Designing a minibinder against a bacterial STAS domain-containing protein

Sequence of the target, a STAS domain-containing protein: MEIKTSDYRVWYDPENSTVFCSGYLRLDGAEEYQPIMDLLINAINDQPAITVNLRELEFLNSSGISMLSMFVIKVRQNGKIQLIFEGSSKILWQTKSLKNLQRLMPSIKLDFA

Sequence of the starting minibinder: MTEEEKKLAELFKELRKIGKRLAKRREKELKKLRKEFKRKNGGGSSEEAWKLIEQKVTAEFFEEFFEEALKAIKRILGE

Computed backbone of the complex, before any changes:
């Protein structure tokens, strides 16, 4: 599973149960973000954990954080899946705001490098 | 459709609405700041310096998003 444009790439590594997001996500709302939401949901299989790696994601707009929040809530409602976010300590919006995902689902693990 | 499914659909509709509104406001704010940044820095501005400004604005709008989202979660899901 992969979505790639000149501005961004989202892809799933099934060997490590990891979805990678890189580049600049500036899509114009829920309809444009739906394919990315679908990729994230489809990466939830019978595995006990899923990782979302954002270390190369330089930019994400508010429609993107809305989509990510809906994904987190879906995972929380499942109740059986550990959710890990891998962020970058060099990307300011991540260090300032990514912790808010734990307010949606307290069991989220955040791993900054 | 179960009651839980109805509540999640209502919540997701609200989260999409919040996200879209804040994305539009952020785009307007970034356009204004980009013009001011170029004026102050002579048009040959460092893209790295701009990226830091953009990331700070991003974080501010995300804080506002989460504040509204958590209120919506409490109202709609009863949390």
């Amino acid at each position: 599973m992969e979505i790639k444009t000149s501005d961004y790439r989202v892809w799933y590594d099934p060997e490590n149960s990891t979805v990678f997001c890189s580049g600049y996500l500036r899509l114009d709302g829920a309809e444009e973000y739906q394919p990315i939401m679908d990729l994230l949901i489809n990466a939830i299989n019978d595995q006990p954990a899923i990782t979302v790696n954002l270390r190369e994601l330089e930019f994400l707009n508010s429609s993107g954080i809305s989509m990510l929040s809906m994904f987190v809530i879906k995972v929380r409602q499942n109740g059986k899946i550990q959710l890990i976010f891998e962020g970058s300590s060099k990307i300011l919006w991540q260090t300032k705001s990514l912790k808010n995902l734990q307010r949606l689902m307290p069991s989220i693990k955040l791993d900054f490098a | 459709m179960t009651e839980e499914e109805k509540k999640l659909a209502e919540l997701f509709k609200e989260l999409r609405k919040i996200g879209k509104r804040l994305a539009k406001r952020r785009e307007k704010e970034l356009k204004k700041l980009r013009k001011e940044f170029k004026r102050k820095n002579g048009g040959g501005s460092s893209e790295e310096a701009w990226k830091l400004i953009e990331q700070k604005v991003t974080a501010e709008f995300f804080e506002e998003f989460f504040e509204e989202a958590l209120k919506a979660i409490k109202r709609i899901l009863g949390e």

However plausible they seem, the structures and binding effects described here are computed predictions, not measurements.

1. The starting design is the first parent sequence, and its Leu30, in the first helix, has no lasting contact with the target. How is predicted binding affected by p.Leu30Arg? Negatively, so the parent sequence stays. The arginine finds no steady partner either. Contacts shift elsewhere, including the loss of binder Arg26's contact with target Phe59, but they offer no clear explanation.

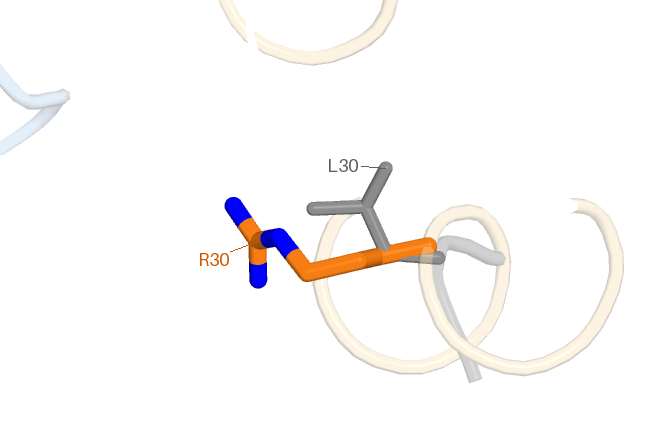
The p.Leu30Arg site with the old binder overlaid on the new pose, old side chain gray and new orange; target residues, blue in close-ups, are too distant to appear. Only one of the repeated predictions is pictured each time, with dashes for its possible hydrogen bonds; the text goes by what most predictions agree on, which may be fewer bonds.

2. Binder Phe62, in the second helix, nestles among target Leu60, Asn61, Ile65, Trp93 and Ser97. What's the binding verdict on p.Phe62Met? Unfavorable: much weaker predicted binding, and the variant is dropped. Of those partners, methionine keeps only Ile65, and nearby binder residues lose contacts with target Leu92, Trp93 and Lys96. A slender, flexible chain probably cannot fill the space that the broad ring occupies, even though both are hydrophobic.

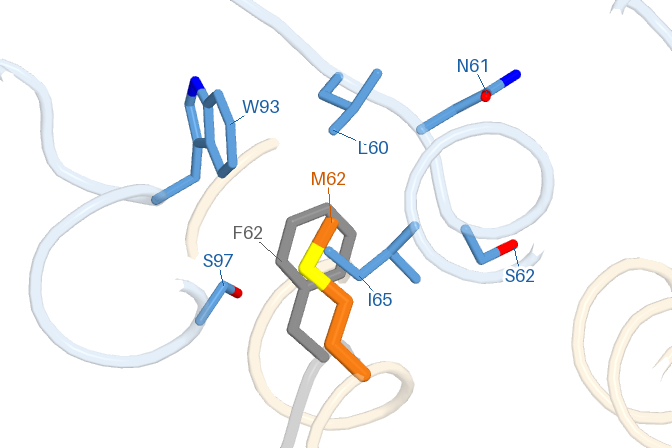
The p.Phe62Met site with target Leu60, Asn61, Ser62, Ile65, Trp93 and Ser97.

3. Binder Gln55, in the second helix, lies against target Ile91, Leu92 and Trp93 and hydrogen-bonds to the Leu92 backbone. Does p.Gln55Asp make a better or a worse binder? A better binder, by prediction, and this variant becomes the parent sequence. Aspartate gives up Ile91 but keeps the other contacts, including the hydrogen bond. Target Leu92 sits at the start of a helix, where exposed backbone NH groups often welcome a short, negatively charged side chain, which may explain the gain.

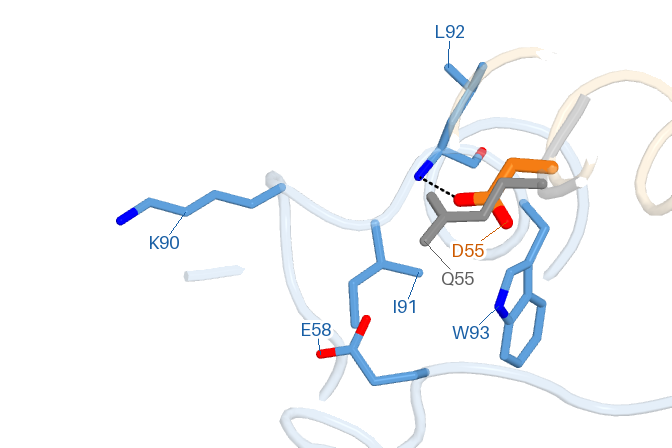
The p.Gln55Asp site with target Glu58, Lys90, Ile91, Leu92 and Trp93.

4. Binder Gly19, in the first helix, just grazes target Ser62, Ser63 and Ser66. Should we expect p.Gly19Ser to leave binding intact, or change it? Change it, much for the worse in the prediction, so glycine stays. The serine hydrogen-bonds to the backbone of target Ser62, but binder Leu15 loses its hold on target Ser66 and Met70, and binder Asp55 loses its bond to target Leu92. Even a small side chain seems to crowd this spot and unsettle the wider fit.

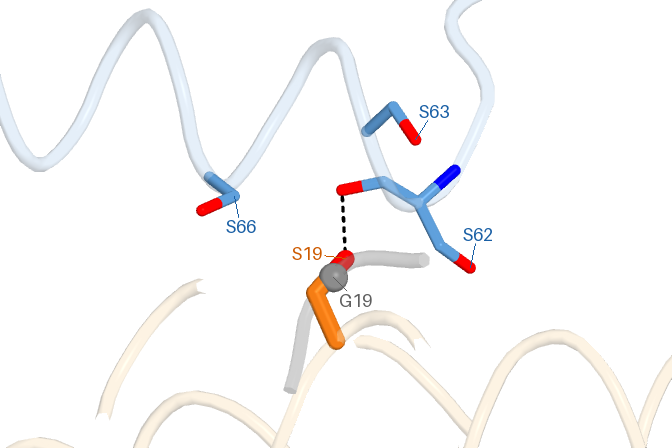
The p.Gly19Ser site with target Ser62, Ser63 and Ser66.

5. Binder Arg26, in the first helix, rests on target Phe59 and lies near the target's own Arg26. Does the p.Arg26Gln variant bind more tightly than the parent sequence does? Yes, it is predicted to bind more tightly, and the substitution joins Asp55 in the parent sequence. Glutamine touches target Asn61 and hydrogen-bonds to the backbone and side chain of target Ser62. Binder Gly19 and Ala23 now engage target Ser63, and binder Leu30 reaches target Phe59. Trading charge repulsion for hydrogen bonds probably lets the helix settle closer.

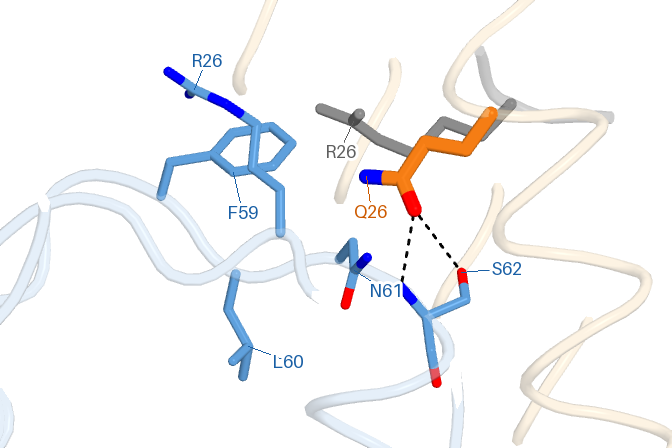
The p.Arg26Gln site with target Arg26, Phe59, Leu60, Asn61 and Ser62.

6. Binder Leu22, in the first helix, only brushes target Ser62. Is the p.Leu22Met variant expected to keep, gain or lose binding? It is expected to keep it, and the parent sequence is unchanged. Methionine brushes the same serine, so the two side chains appear interchangeable here. Binder Ala59 and Glu63 gain hydrogen bonds to target Ser97, without evident benefit.

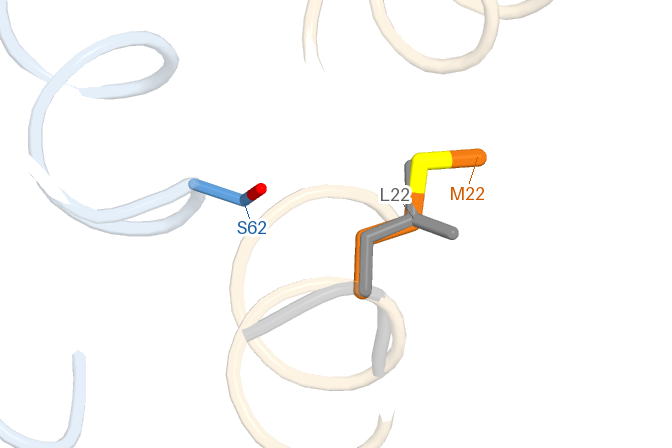
The p.Leu22Met site with target Ser62.

7. Binder Ile73, in the second helix, makes glancing contact with target Ile73 and Leu104. How is predicted binding affected by p.Ile73Val? It isn't, really, and isoleucine stays. The smaller valine makes the same faint contacts, although binder Phe66 slips off target Leu104. The position is probably too peripheral for a small trim to matter.

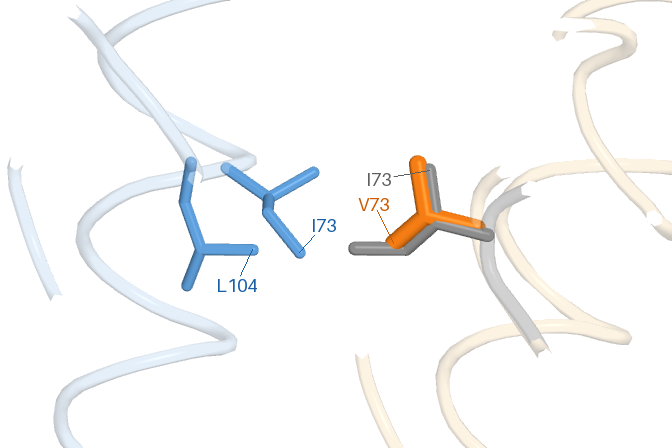
The p.Ile73Val site with the target's Ile73 and Leu104.

8. Binder Glu79, at the tail of the chain, forms a salt bridge with target Arg76. What's the binding verdict on p.Glu79Asp? Indifferent: no real change is predicted, and the substitution is not kept. Aspartate has the same charge but less reach, and it holds no lasting contact. A salt bridge at a presumably mobile, water-exposed chain end may be worth little.

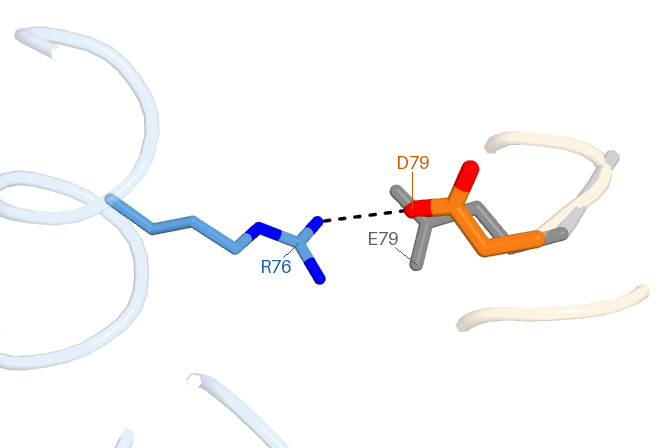
The p.Glu79Asp site with target Arg76.

9. Binder Leu70, in the second helix, leans on target Arg103 and Leu104. Does p.Leu70Ala make a better or a worse binder? Neither; predicted binding stays comparable, and the parent sequence stands. Alanine scarcely reaches Arg103, and binder Phe66 also loses target Leu104. That so much packing can go suggests this edge of the interface contributes little.

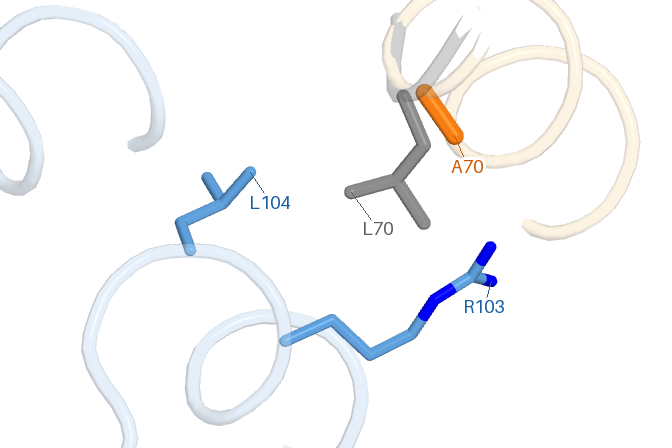
The p.Leu70Ala site with target Arg103 and Leu104.

10. Binder Ala59, in the second helix, sits against target Lys96. Should we expect p.Ala59Trp to leave binding intact, or change it? Leave it intact, according to the prediction, and alanine is retained. Tryptophan meets the same lysine and adds no partner, while binder Phe66 and Leu70 lose touch with target Leu104. There seems to be room for a large ring, but no pocket to reward it.

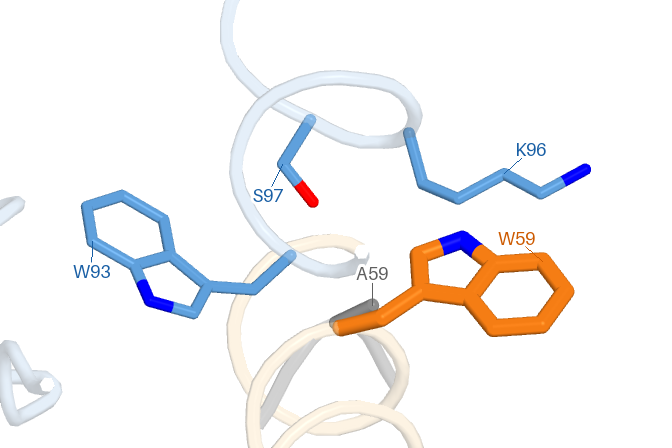
The p.Ala59Trp site with target Trp93, Lys96 and Ser97.

11. Binder Leu15, in the first helix, contacts target Met70 and hydrogen-bonds through its backbone to target Ser66. Does the p.Leu15Ile variant bind more tightly than the parent sequence does? No, about as tightly in the prediction, so leucine remains. Isoleucine preserves these interactions and adds some packing against Ser66. Similar size and hydrophobicity probably let either isomer do the job.

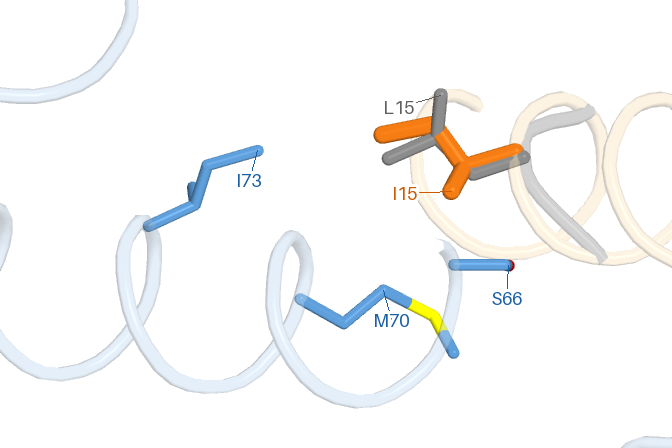
The p.Leu15Ile site with target Ser66, Met70 and Ile73.

12. Binder Leu77, near the end of the second helix, skims target Arg76. Is the p.Leu77His variant expected to keep, gain or lose binding? It is expected to keep it, and is not carried forward. Histidine has no steady partner. Binder Glu79 loses its salt bridge and binder Leu70 leaves target Leu104, while binder Glu63 gains a hydrogen bond to target Ser97. Again, this end of the binder appears to bear little load.

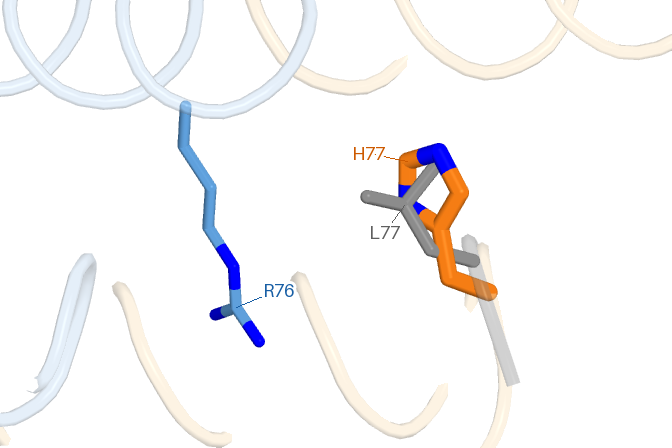
The p.Leu77His site with target Arg76.

13. Binder Leu8, early in the first helix, lightly touches target Ile73 and Gln77. How is predicted binding affected by p.Leu8Phe? Negatively, and the variant is set aside. The ring packs against both residues, and some contacts form elsewhere. However, binder Leu15 and Gly19 lose backbone hydrogen bonds to target Ser66 and Ser63, and binder Arg16 leaves target Ala30. The extra bulk may tilt the helix, improving local packing at the expense of the fit farther along.

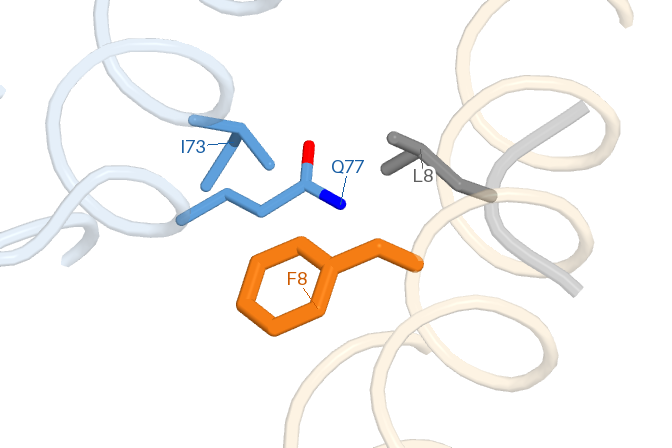
The p.Leu8Phe site with target Ile73 and Gln77.

14. In the current parent sequence, the backbone of binder Gly19 hydrogen-bonds to the backbone and side chain of target Ser63. What's the binding verdict on p.Gly19Phe? Unfavorable: far weaker predicted binding, so glycine is kept. The ring presses on target Ser62, Ser63 and Ser66, but those hydrogen bonds vanish, and binder Leu15, Arg16 and Ala23 lose contacts too. As with serine, the likely trouble is that a side chain obstructs the close approach of the helix.

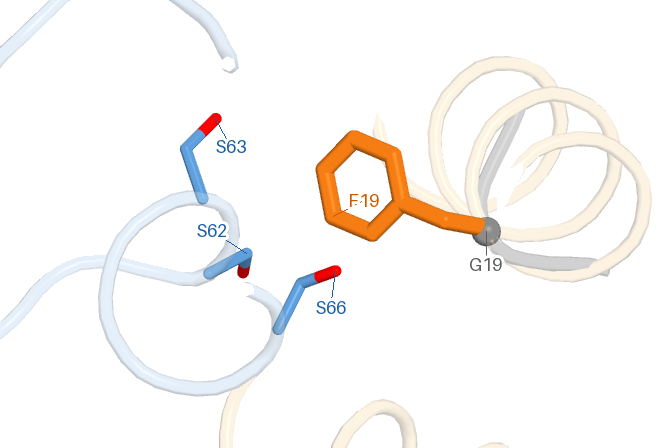
The p.Gly19Phe site with target Ser62, Ser63 and Ser66, the old binder overlaid on the new pose.

15. Binder Lys20, in the first helix, has only marginal contact with target Asp28 and Ser63. Does p.Lys20Tyr make a better or a worse binder? Neither; the two are predicted to be comparable, and lysine stays. Tyrosine lies against Asp28 while the other contacts hold. This position probably has open space beside it, so a ring neither crowds the interface nor adds much.

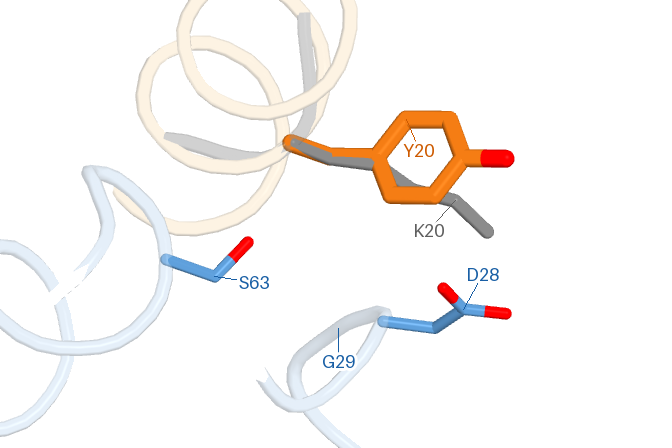
The p.Lys20Tyr site with target Asp28, Gly29 and Ser63.

16. Binder Phe12, in the first helix, covers target Met70, Ile73 and Lys74. Should we expect p.Phe12Tyr to leave binding intact, or change it? Leave it intact, as modelled, and the parent sequence keeps phenylalanine. Tyrosine still packs against Met70 and Ile73, and it hydrogen-bonds to the target backbone at Met70 and Lys74. The new bonding may only repay the cost of taking the hydroxyl out of water.

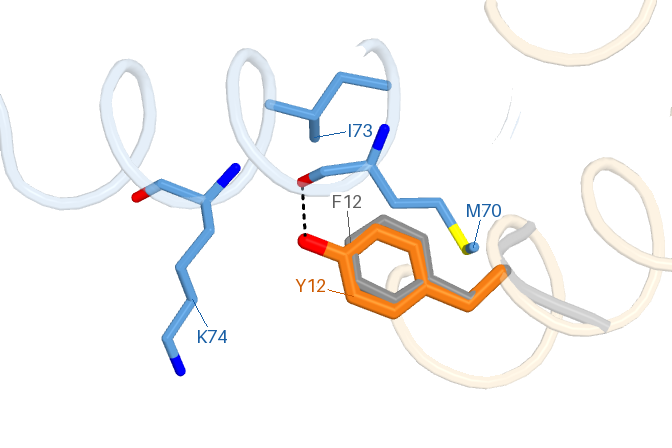
The p.Phe12Tyr site with target Met70, Ile73 and Lys74.

17. Binder Glu63, in the second helix, hydrogen-bonds to target Asn100. Does the p.Glu63Asp variant bind more tightly than the parent sequence does? No, its computed binding is about the same, and it is not adopted. The shorter aspartate hardly reaches Asn100, and binder Leu70 loses target Leu104. Water may readily replace the missing hydrogen bond.

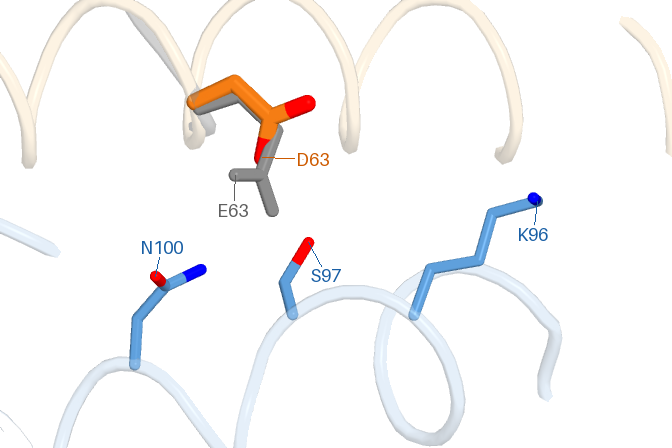
The p.Glu63Asp site with target Lys96, Ser97 and Asn100.

18. Binder Glu4, in the first helix, hydrogen-bonds to target Gln77 in the starting design but has no stable contact in the parent sequence. Is the p.Glu4Gly variant expected to keep, gain or lose binding? It is expected to keep it, and the parent sequence stands. Glycine has no stable contact either; binder Glu63 gains a bond to target Ser97, and binder Leu70 loses target Leu104. Glycine can loosen a helix, but that probably matters little so near the tip.

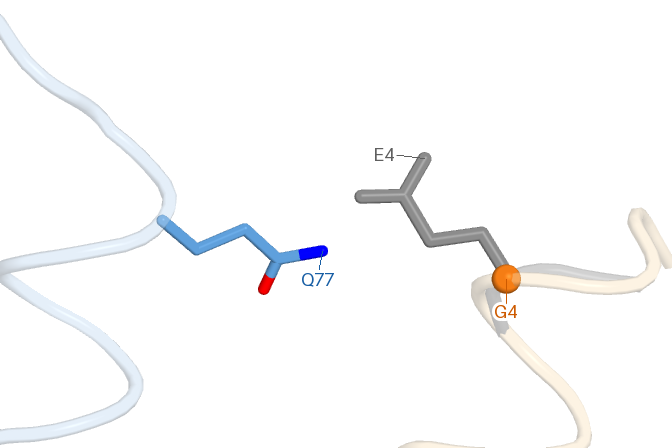
The p.Glu4Gly site with target Gln77.

The best design overall carries p.Gln55Asp and p.Arg26Gln. It is predicted to bind far better than the starting design, and its interface is modelled with confidence.

Final sequence: MTEEEKKLAELFKELRKIGKRLAKRQEKELKKLRKEFKRKNGGGSSEEAWKLIEDKVTAEFFEEFFEEALKAIKRILGE

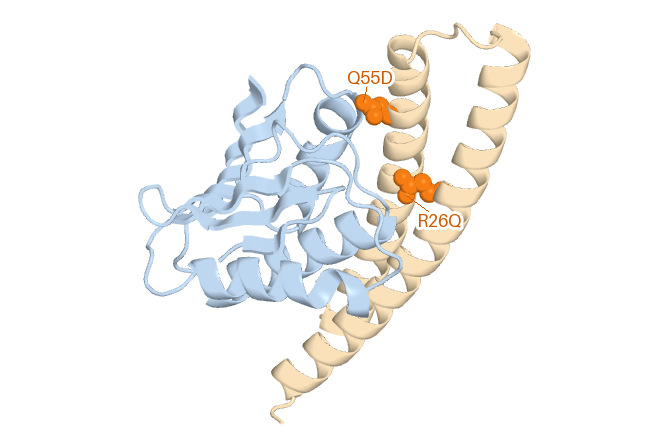
The whole final complex, with the target pale blue, the binder pale orange and the substituted side chains, Gln26 and Asp55, as orange spheres.

What does this target want from a binder? The predictions favor an aromatic ring at binder position 62, seated among target Leu60, Ile65 and Trp93, and glycine at position 19, where the binder backbone meets target Ser63. They also favor well-placed polar groups: aspartate at position 55 beside the backbone of target Leu92, and neutral glutamine at position 26, bonding to target Ser62.

Hydrophobic packing supports these positions in the model. Against target Met70, binder position 12 accepts phenylalanine or tyrosine, and position 15 leucine or isoleucine. Binder Phe65 and Phe66 both meet target Ile65, though no variant tests them. The substitutions tried at binder positions 4, 20, 22, 59, 63, 70, 73, 77 and 79 make little predicted difference.

The predictions argue against adding a side chain at binder position 19, trading the ring at 62 for methionine, or placing a positive charge at 26 near target Arg26. They also disfavor a bulky ring at binder position 8 and, at least in the starting design, arginine at 30. A new local contact appears to be worth little if it disturbs the close fit of the first helix along the target's serines.